Interviewer: The target is a putative pre-16S rRNA nuclease from the Parcubacteria group: MKKLLGIDYGTVKIGLAIADDQMKMAVPYKIIKEADLQQQLVLIKKIIDSEDINEIVVGLPKKLNNDATEQTAITERFIETLKSFDLPVYDADERLTSQAAQQQGIVEDDAVAAMYILQSYLDRHYV

The starting binder is a nanobody of 119 residues: EVQLVESGGGVVQPGGSLRLSCAASGFTFGNHDMYWYRQAAGIERELIASISIEGTILYVDSVKGRFTISRDNSENTMYLQMNSLRAEDTGLYYCAALMLRGYRFRFYWGQGTLVTVSS

Co-folded model of the target and the binder:
Amino acid sequence: MKKLLGIDYGTVKIGLAIADDQMKMAVPYKIIKEADLQQQLVLIKKIIDSEDINEIVVGLPKKLNNDATEQTAITERFIETLKSFDLPVYDADERLTSQAAQQQGIVEDDAVAAMYILQSYLDRHYV
Amino acid sequence: EVQLVESGGGVVQPGGSLRLSCAASGFTFGNHDMYWYRQAAGIERELIASISIEGTILYVDSVKGRFTISRDNSENTMYLQMNSLRAEDTGLYYCAALMLRGYRFRFYWGQGTLVTVSS
């Protein structure tokens, strides 16, 4: 059984969701409110260890507007720092999923956004 | 109006048990996944258990084997049986429902019930 962590990254708030590959159902887990990158990584590592996470999926925002372009670069850097952890890290294209609905104000909770990111990944890769 | 009301919190010694209830009104309870969250002092609330409309259950590892989530759709009530309580279980316990209102998905929260585990 694999346990997965879904991440909706923001510089102020990080939304987290969890799933396992047998139930293939993502659930909203937590919002981390932390602006310091090193502390963000410490908190995420603690969750990885305590929940036995085997795989990470990070939402990657669109490049079609200025906010998404800046957030794309910030998120890509975050993904690169996560790769220093000893487990797979994948990105997910937010344009293909419920994340497009979040950009229109449909989803207000960062942990719920992370749930949709992770659920879309599961639906595409764990049929 | 959506309302979620938790009850059953209290003060208990380590190793003790409590049973929490979440009474729901203002929506079709059986059509929604339900969640228990916990908030310790000074940190953000976090998921501890969820139960889907089909009865699929997820627990976070820190409570697995000690806590049991259940729902009774005929009573519009969700439960959390907490056994083998530890000091780190101290916190404010919330029930939550995730709903599509208009075209937005959002959590609806209860007020919380306080659980204190102390010797």

Where do they meet?

Designer: Every structure and binding outcome here comes from computation, not measurement. Numbering runs sequentially along each chain and follows no antibody scheme.

The site centers on a target strand running through Val27, Pro28, Tyr29 and Lys30. The binder lays Tyr35, Tyr37 and Leu47 along it, and its Glu46 forms a salt bridge with that lysine. In CDR2, Leu58 rests against the target's Ile18, Met23 and Val27. CDR3 reaches the target loop around Ile106 and Glu108, and the helix carrying Val112 and Met115.

Interviewer: What happens on changing the binder's threonine 56 to tyrosine?

Designer: Predicted binding is essentially unchanged. This CDR2 threonine touches the target's Met23 and Met25, whereas tyrosine keeps only Met23. The larger ring seems to add nothing useful, so the starting design remains the current lead.

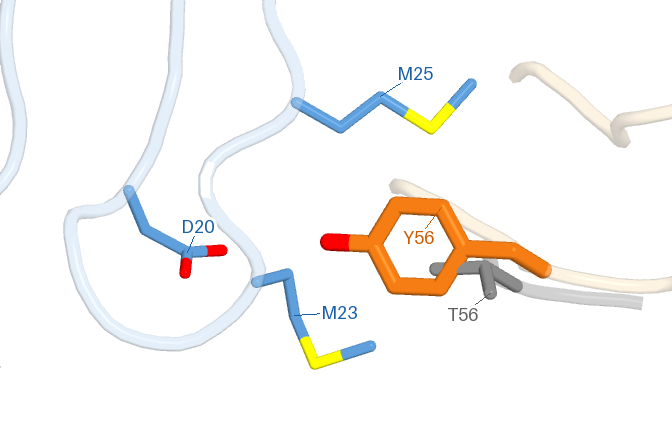
Threonine 56 to tyrosine beside target Asp20, Met23 and Met25, with the old side chain gray, the new one orange and target residues blue. In every panel, a dashed line is a polar contact in that particular model; the discussion ignores those that don't recur across predictions.

Interviewer: How about serine 50 to glutamate together with tyrosine 103 to phenylalanine?

Designer: That mutant is strongly disfavored by the calculation. Beforehand, Ser50 in CDR2 only grazes target Val27, and Tyr103 in CDR3 only grazes target Ile106. Afterward, the binder cannot be placed reliably. A charge beside the nonpolar valine could be costly, but neither substitution can be blamed individually.

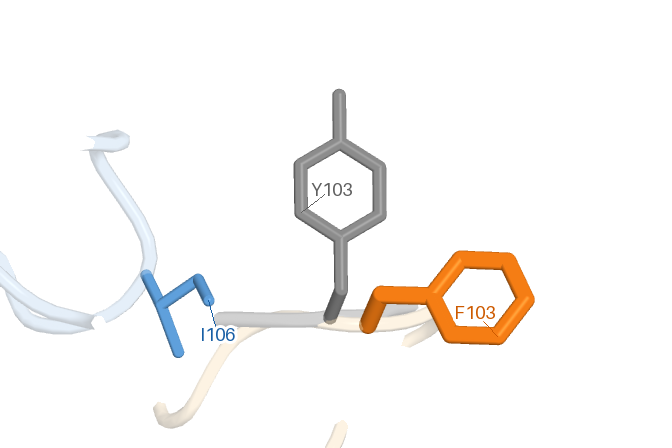
Tyrosine 103 to phenylalanine near target Ile106, with the mutant overlaid on the earlier design's pose.

Interviewer: And phenylalanine 107 to lysine?

Designer: It is predicted to diminish binding sharply. This CDR3 ring sits against the target's Pro28 and Val112, bridging strand and helix. With lysine, no dependable arrangement emerges. I infer that a charged side chain is a poor match for those two nonpolar partners.

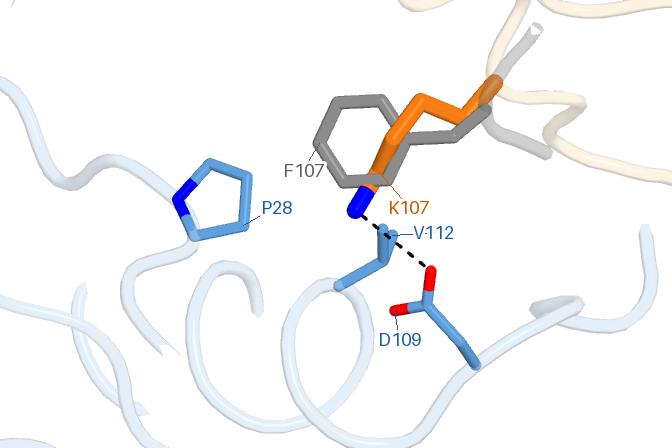
Phenylalanine 107 to lysine, with target Pro28, Asp109 and Val112.

Interviewer: What of tyrosine 103 to glycine, paired with phenylalanine 105 to tryptophan?

Designer: The pair is predicted to boost binding, and this mutant becomes the current lead. Where tyrosine hardly reached target Ile106, Gly103 makes a backbone hydrogen bond with it. Trp105 keeps the backbone bond that phenylalanine made to the same isoleucine. It also trades packing against target Val107 for Gln104, Gly105 and Tyr116, and hydrogen bonds to that tyrosine.

Glycine's flexibility may let the two backbones approach, while tryptophan offers a broader surface. The credit goes to the pair, since they arrive together.

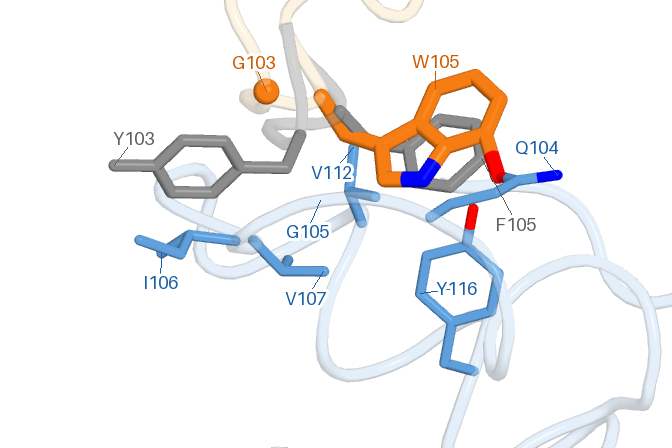
Tyrosine 103 to glycine and phenylalanine 105 to tryptophan, with target Gln104, Gly105, Ile106, Val107, Val112 and Tyr116.

Interviewer: On that background, how does phenylalanine 107 to histidine fare?

Designer: It is disfavored by the calculation. Histidine still lies against target Pro28 and adds a hydrogen bond to Asp109, but it loses Val112. The new polar bond apparently fails to repay the lost hydrophobic contact, so phenylalanine stays.

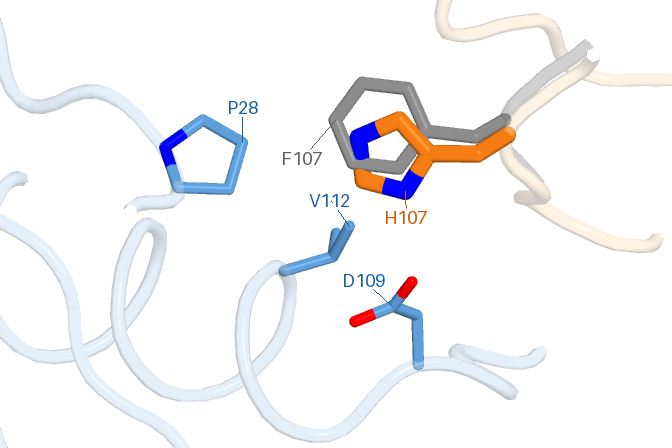
Phenylalanine 107 to histidine among target Pro28, Asp109 and Val112.

Interviewer: And phenylalanine 107 to aspartate?

Designer: Aspartate is predicted to diminish binding greatly. The ring covering target Pro28 and Val112 is gone, and the modelled complex is too uncertain to read. A short carboxylate would cover that patch poorly and might also repel the target's nearby Asp109.

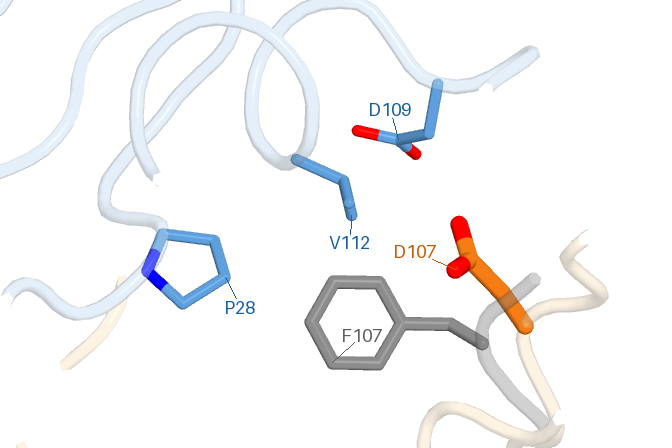
Phenylalanine 107 to aspartate, overlaid on the earlier design's pose, with target Pro28, Asp109 and Val112.

Interviewer: What does arginine 104 to alanine do?

Designer: The calculation is about neutral on it, and the current lead stands. This CDR3 arginine lies against target Glu108 and forms a salt bridge with it. Alanine gives that up and merely brushes target Ile106. The bridge therefore seems to contribute little, as often happens when water competes for charged groups.

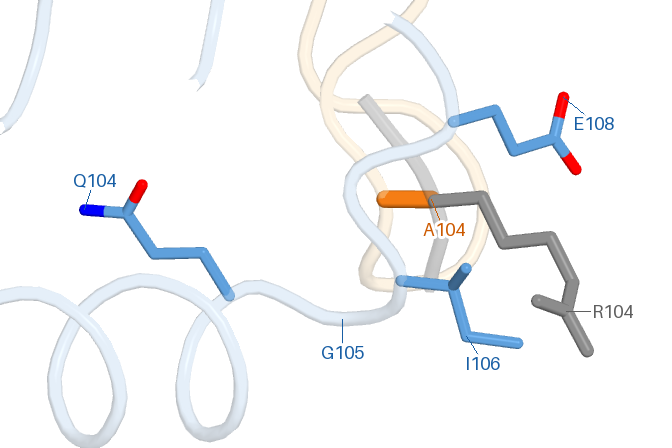
Arginine 104 to alanine, with target Gln104, Gly105, Ile106 and Glu108.

Interviewer: How about leucine 98 to arginine with tryptophan 105 to phenylalanine?

Designer: Together they are heavily disfavored by the calculation. Leu98 in CDR3 contacts target Val112, whereas arginine lies against target Met25 and hydrogen bonds to the backbone of Ala26. Phe105 only skims target Tyr116, losing the tryptophan's packing and hydrogen bonds.

The whole binder also shifts. It gains some contacts, including a salt bridge from its Glu44 to target Lys33, but its Tyr35, Thr56 and Leu58 lose target Pro28, Met25 and Val27, respectively. A charge at a hydrophobic position may drive the shift, though the smaller ring could share the responsibility.

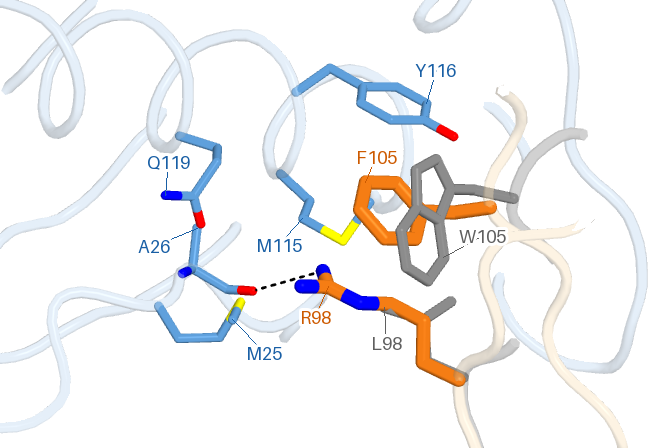
Leucine 98 to arginine and tryptophan 105 to phenylalanine, with the old binder overlaid on the new pose near target Met25, Ala26, Met115, Tyr116 and Gln119.

Interviewer: What about leucine 58 to aspartate plus phenylalanine 107 to proline?

Designer: This mutant is predicted to diminish binding severely. In the current lead, Leu58 meets target Ile18 and Val27, while Phe107 meets target Pro28 and Val112. The mutant has no trustworthy placement. Aspartate brings charge to one hydrophobic patch, and proline removes the ring from the other while constraining the backbone, so either could be responsible.

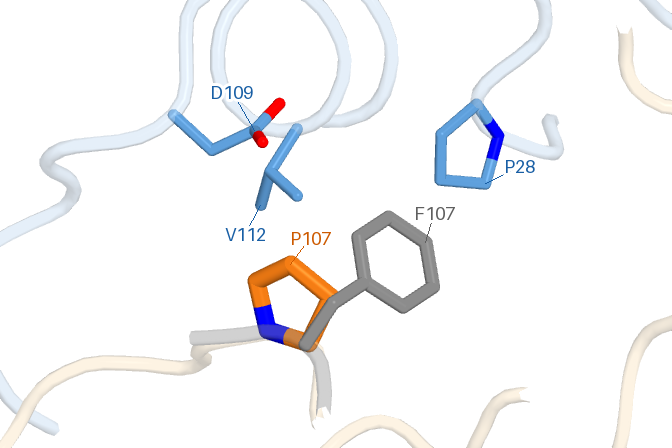
Phenylalanine 107 to proline, overlaid on the earlier design's pose, beside target Pro28, Asp109 and Val112.

Interviewer: And serine 50 to leucine with leucine 98 to valine?

Designer: The calculation disfavors them by a wide margin. Ser50 sits just within reach of target Val27, and Leu98 leans on target Val112, but the new contacts cannot be assigned with confidence. Leucine may crowd position 50, or the shorter valine may fall short of the helix. The two effects cannot be separated here.

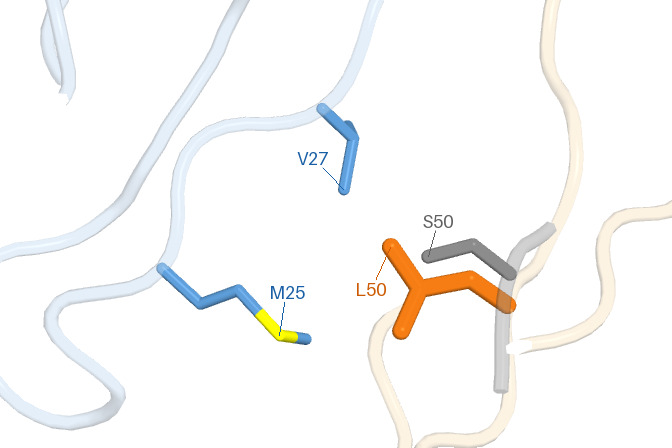
Serine 50 to leucine near target Met25 and Val27.

Interviewer: What follows from aspartate 33 to threonine and leucine 100 to proline?

Designer: They are predicted to diminish binding. Position 33 in CDR1 has no consistent target contact with either side chain. Leu100 in CDR3 touches target Gln104, and proline loses that, although the binder's Phe107 picks up target Asp109. Lost packing or a stiffened loop is a plausible cause, but an indirect effect from position 33 remains possible.

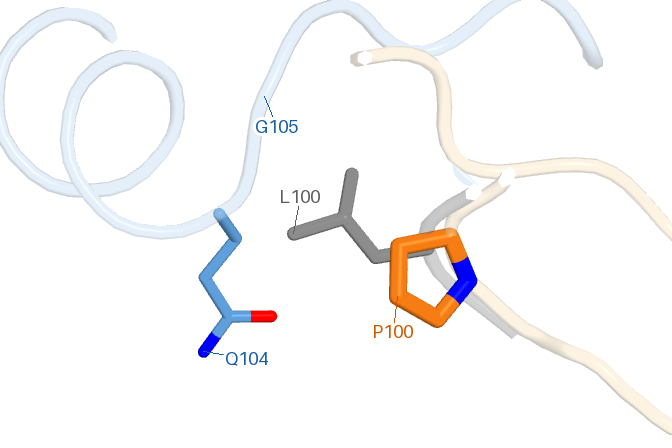
Leucine 100 to proline, with target Gln104 and Gly105.

Interviewer: How does leucine 58 to phenylalanine fare?

Designer: It is favored by the calculation and joins Gly103 and Trp105 in the current lead. In the preceding lead, leucine contacts target Ile18 and Val27. Phenylalanine keeps both and also reaches Met23, suggesting that the larger hydrophobic side chain fills this patch better. Elsewhere, the binder's Trp105 gains contact with target Val107.

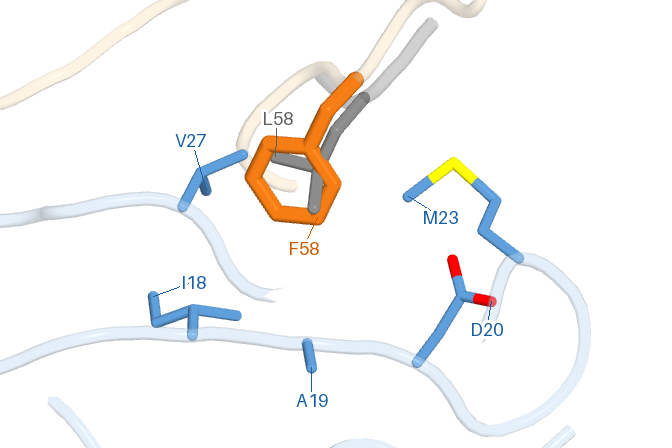
Leucine 58 to phenylalanine, with target Ile18, Ala19, Asp20, Met23 and Val27.

Interviewer: What about tryptophan 105 to serine with phenylalanine 107 to aspartate?

Designer: That combination is strongly disfavored by the calculation. In the current lead, Trp105 covers target Gly105 and Val107 and bonds to the backbone of Ile106, while Phe107 touches target Pro28, Asp109 and Val112. With both rings removed, the prediction settles on no reliable complex. Aspartate at 107 is already very costly alone in an earlier mutant, so this says little about serine.

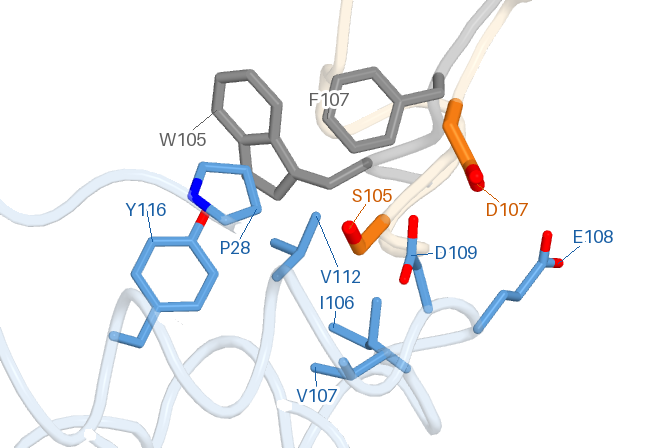
Tryptophan 105 to serine and phenylalanine 107 to aspartate, with target Pro28, Ile106, Val107, Glu108, Asp109, Val112 and Tyr116.

Interviewer: And tyrosine 35 to valine?

Designer: On its own, it is predicted to diminish binding drastically. This CDR1 tyrosine rests on target Pro28, and with valine the binder's position becomes uncertain. Aromatic rings stack well against proline, and a short, branched side chain probably cannot span the same gap.

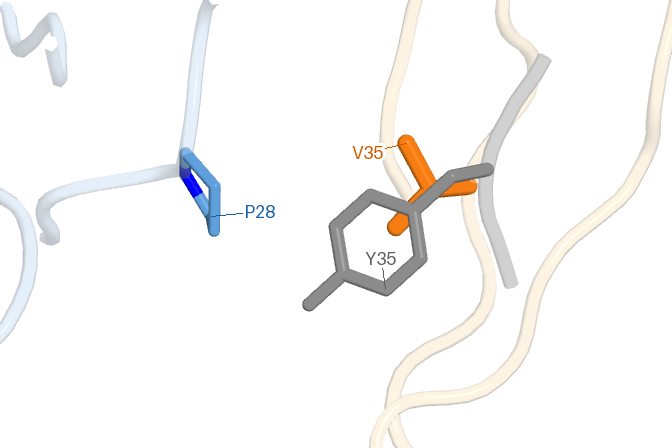
Tyrosine 35 to valine beside target Pro28.

Interviewer: What happens with arginine 104 to lysine?

Designer: Computed binding stays about level, so arginine is kept. Lysine reproduces both the packing and the salt bridge with target Glu108. Since alanine is also tolerated, the side chain at this position appears to matter little.

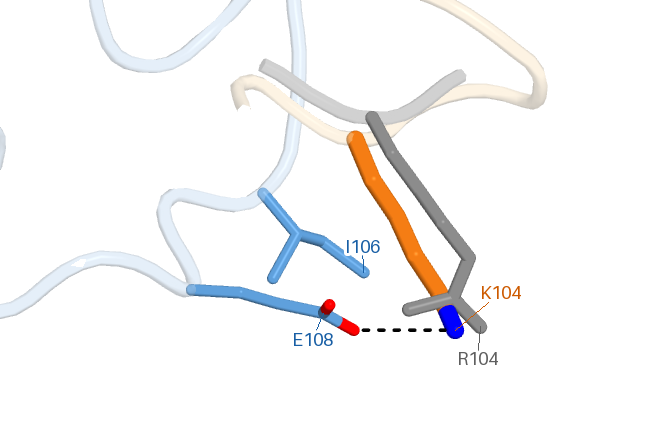
Arginine 104 to lysine, with target Ile106 and Glu108.

Interviewer: And phenylalanine 107 to leucine?

Designer: Leucine is predicted to boost binding, making this mutant the current lead. It retains target Pro28 and Val112 while dropping the contact with Asp109. The binder's Trp105 also gains a backbone hydrogen bond to target Glu108. My inference is that this position needs hydrophobicity more than a ring, and that a smaller side chain lets the neighboring backbone settle against the target.

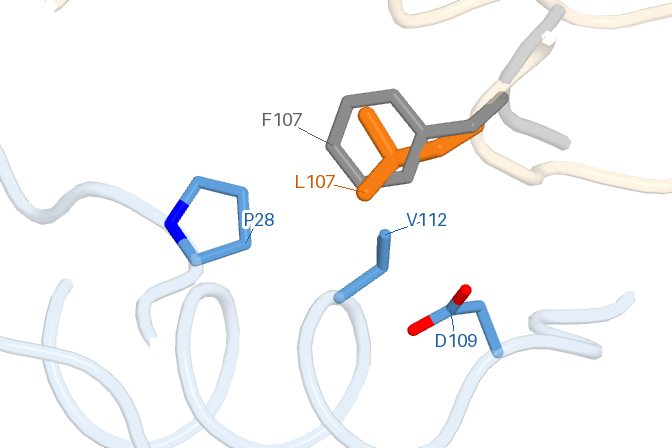
Phenylalanine 107 to leucine among target Pro28, Asp109 and Val112.

Interviewer: Which design ranks highest overall?

Designer: The current lead, with this sequence: EVQLVESGGGVVQPGGSLRLSCAASGFTFGNHDMYWYRQAAGIERELIASISIEGTIFYVDSVKGRFTISRDNSENTMYLQMNSLRAEDTGLYYCAALMLRGGRWRLYWGQGTLVTVSS

It carries leucine 58 to phenylalanine, tyrosine 103 to glycine, phenylalanine 105 to tryptophan and phenylalanine 107 to leucine. The calculation favors it greatly over the start and models its interface with confidence.

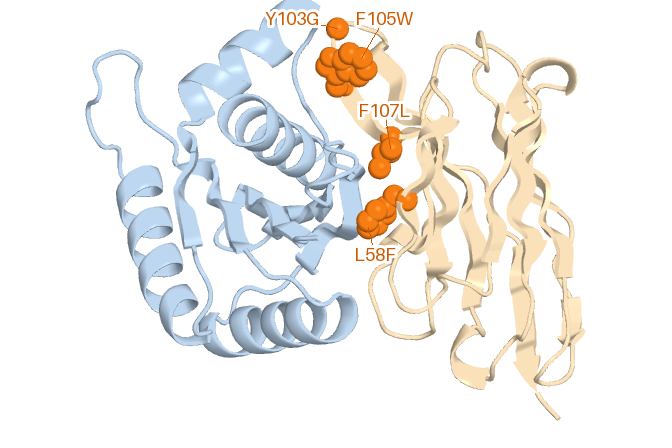
The whole final complex, with the target pale blue, the binder pale orange and side chains that differ from the start as orange spheres.

Interviewer: So what does this target want from a binder?

Designer: The predictions favor hydrophobic cover supported by backbone hydrogen bonds. Target Pro28 is central, with the binder's aromatic Tyr35 against it and Leu107 linking it to target Val112. Phenylalanine at binder position 58 suits the target patch of Ile18, Met23 and Val27. The binder's Gly103 and Trp105 are favored as a pair, both bonding to the backbone of target Ile106. The framework contacts along the target strand persist, though no mutant tests them.

The predictions argue against charged or polar side chains at binder position 107 and against valine at 35. Keeping the binder's Ser50, Leu98 and Leu100 is prudent, although that evidence comes only from paired substitutions. Binder positions 56 and 104 look more forgiving, and the calculation gives no reason to sacrifice hydrophobic packing for a side-chain hydrogen bond or salt bridge.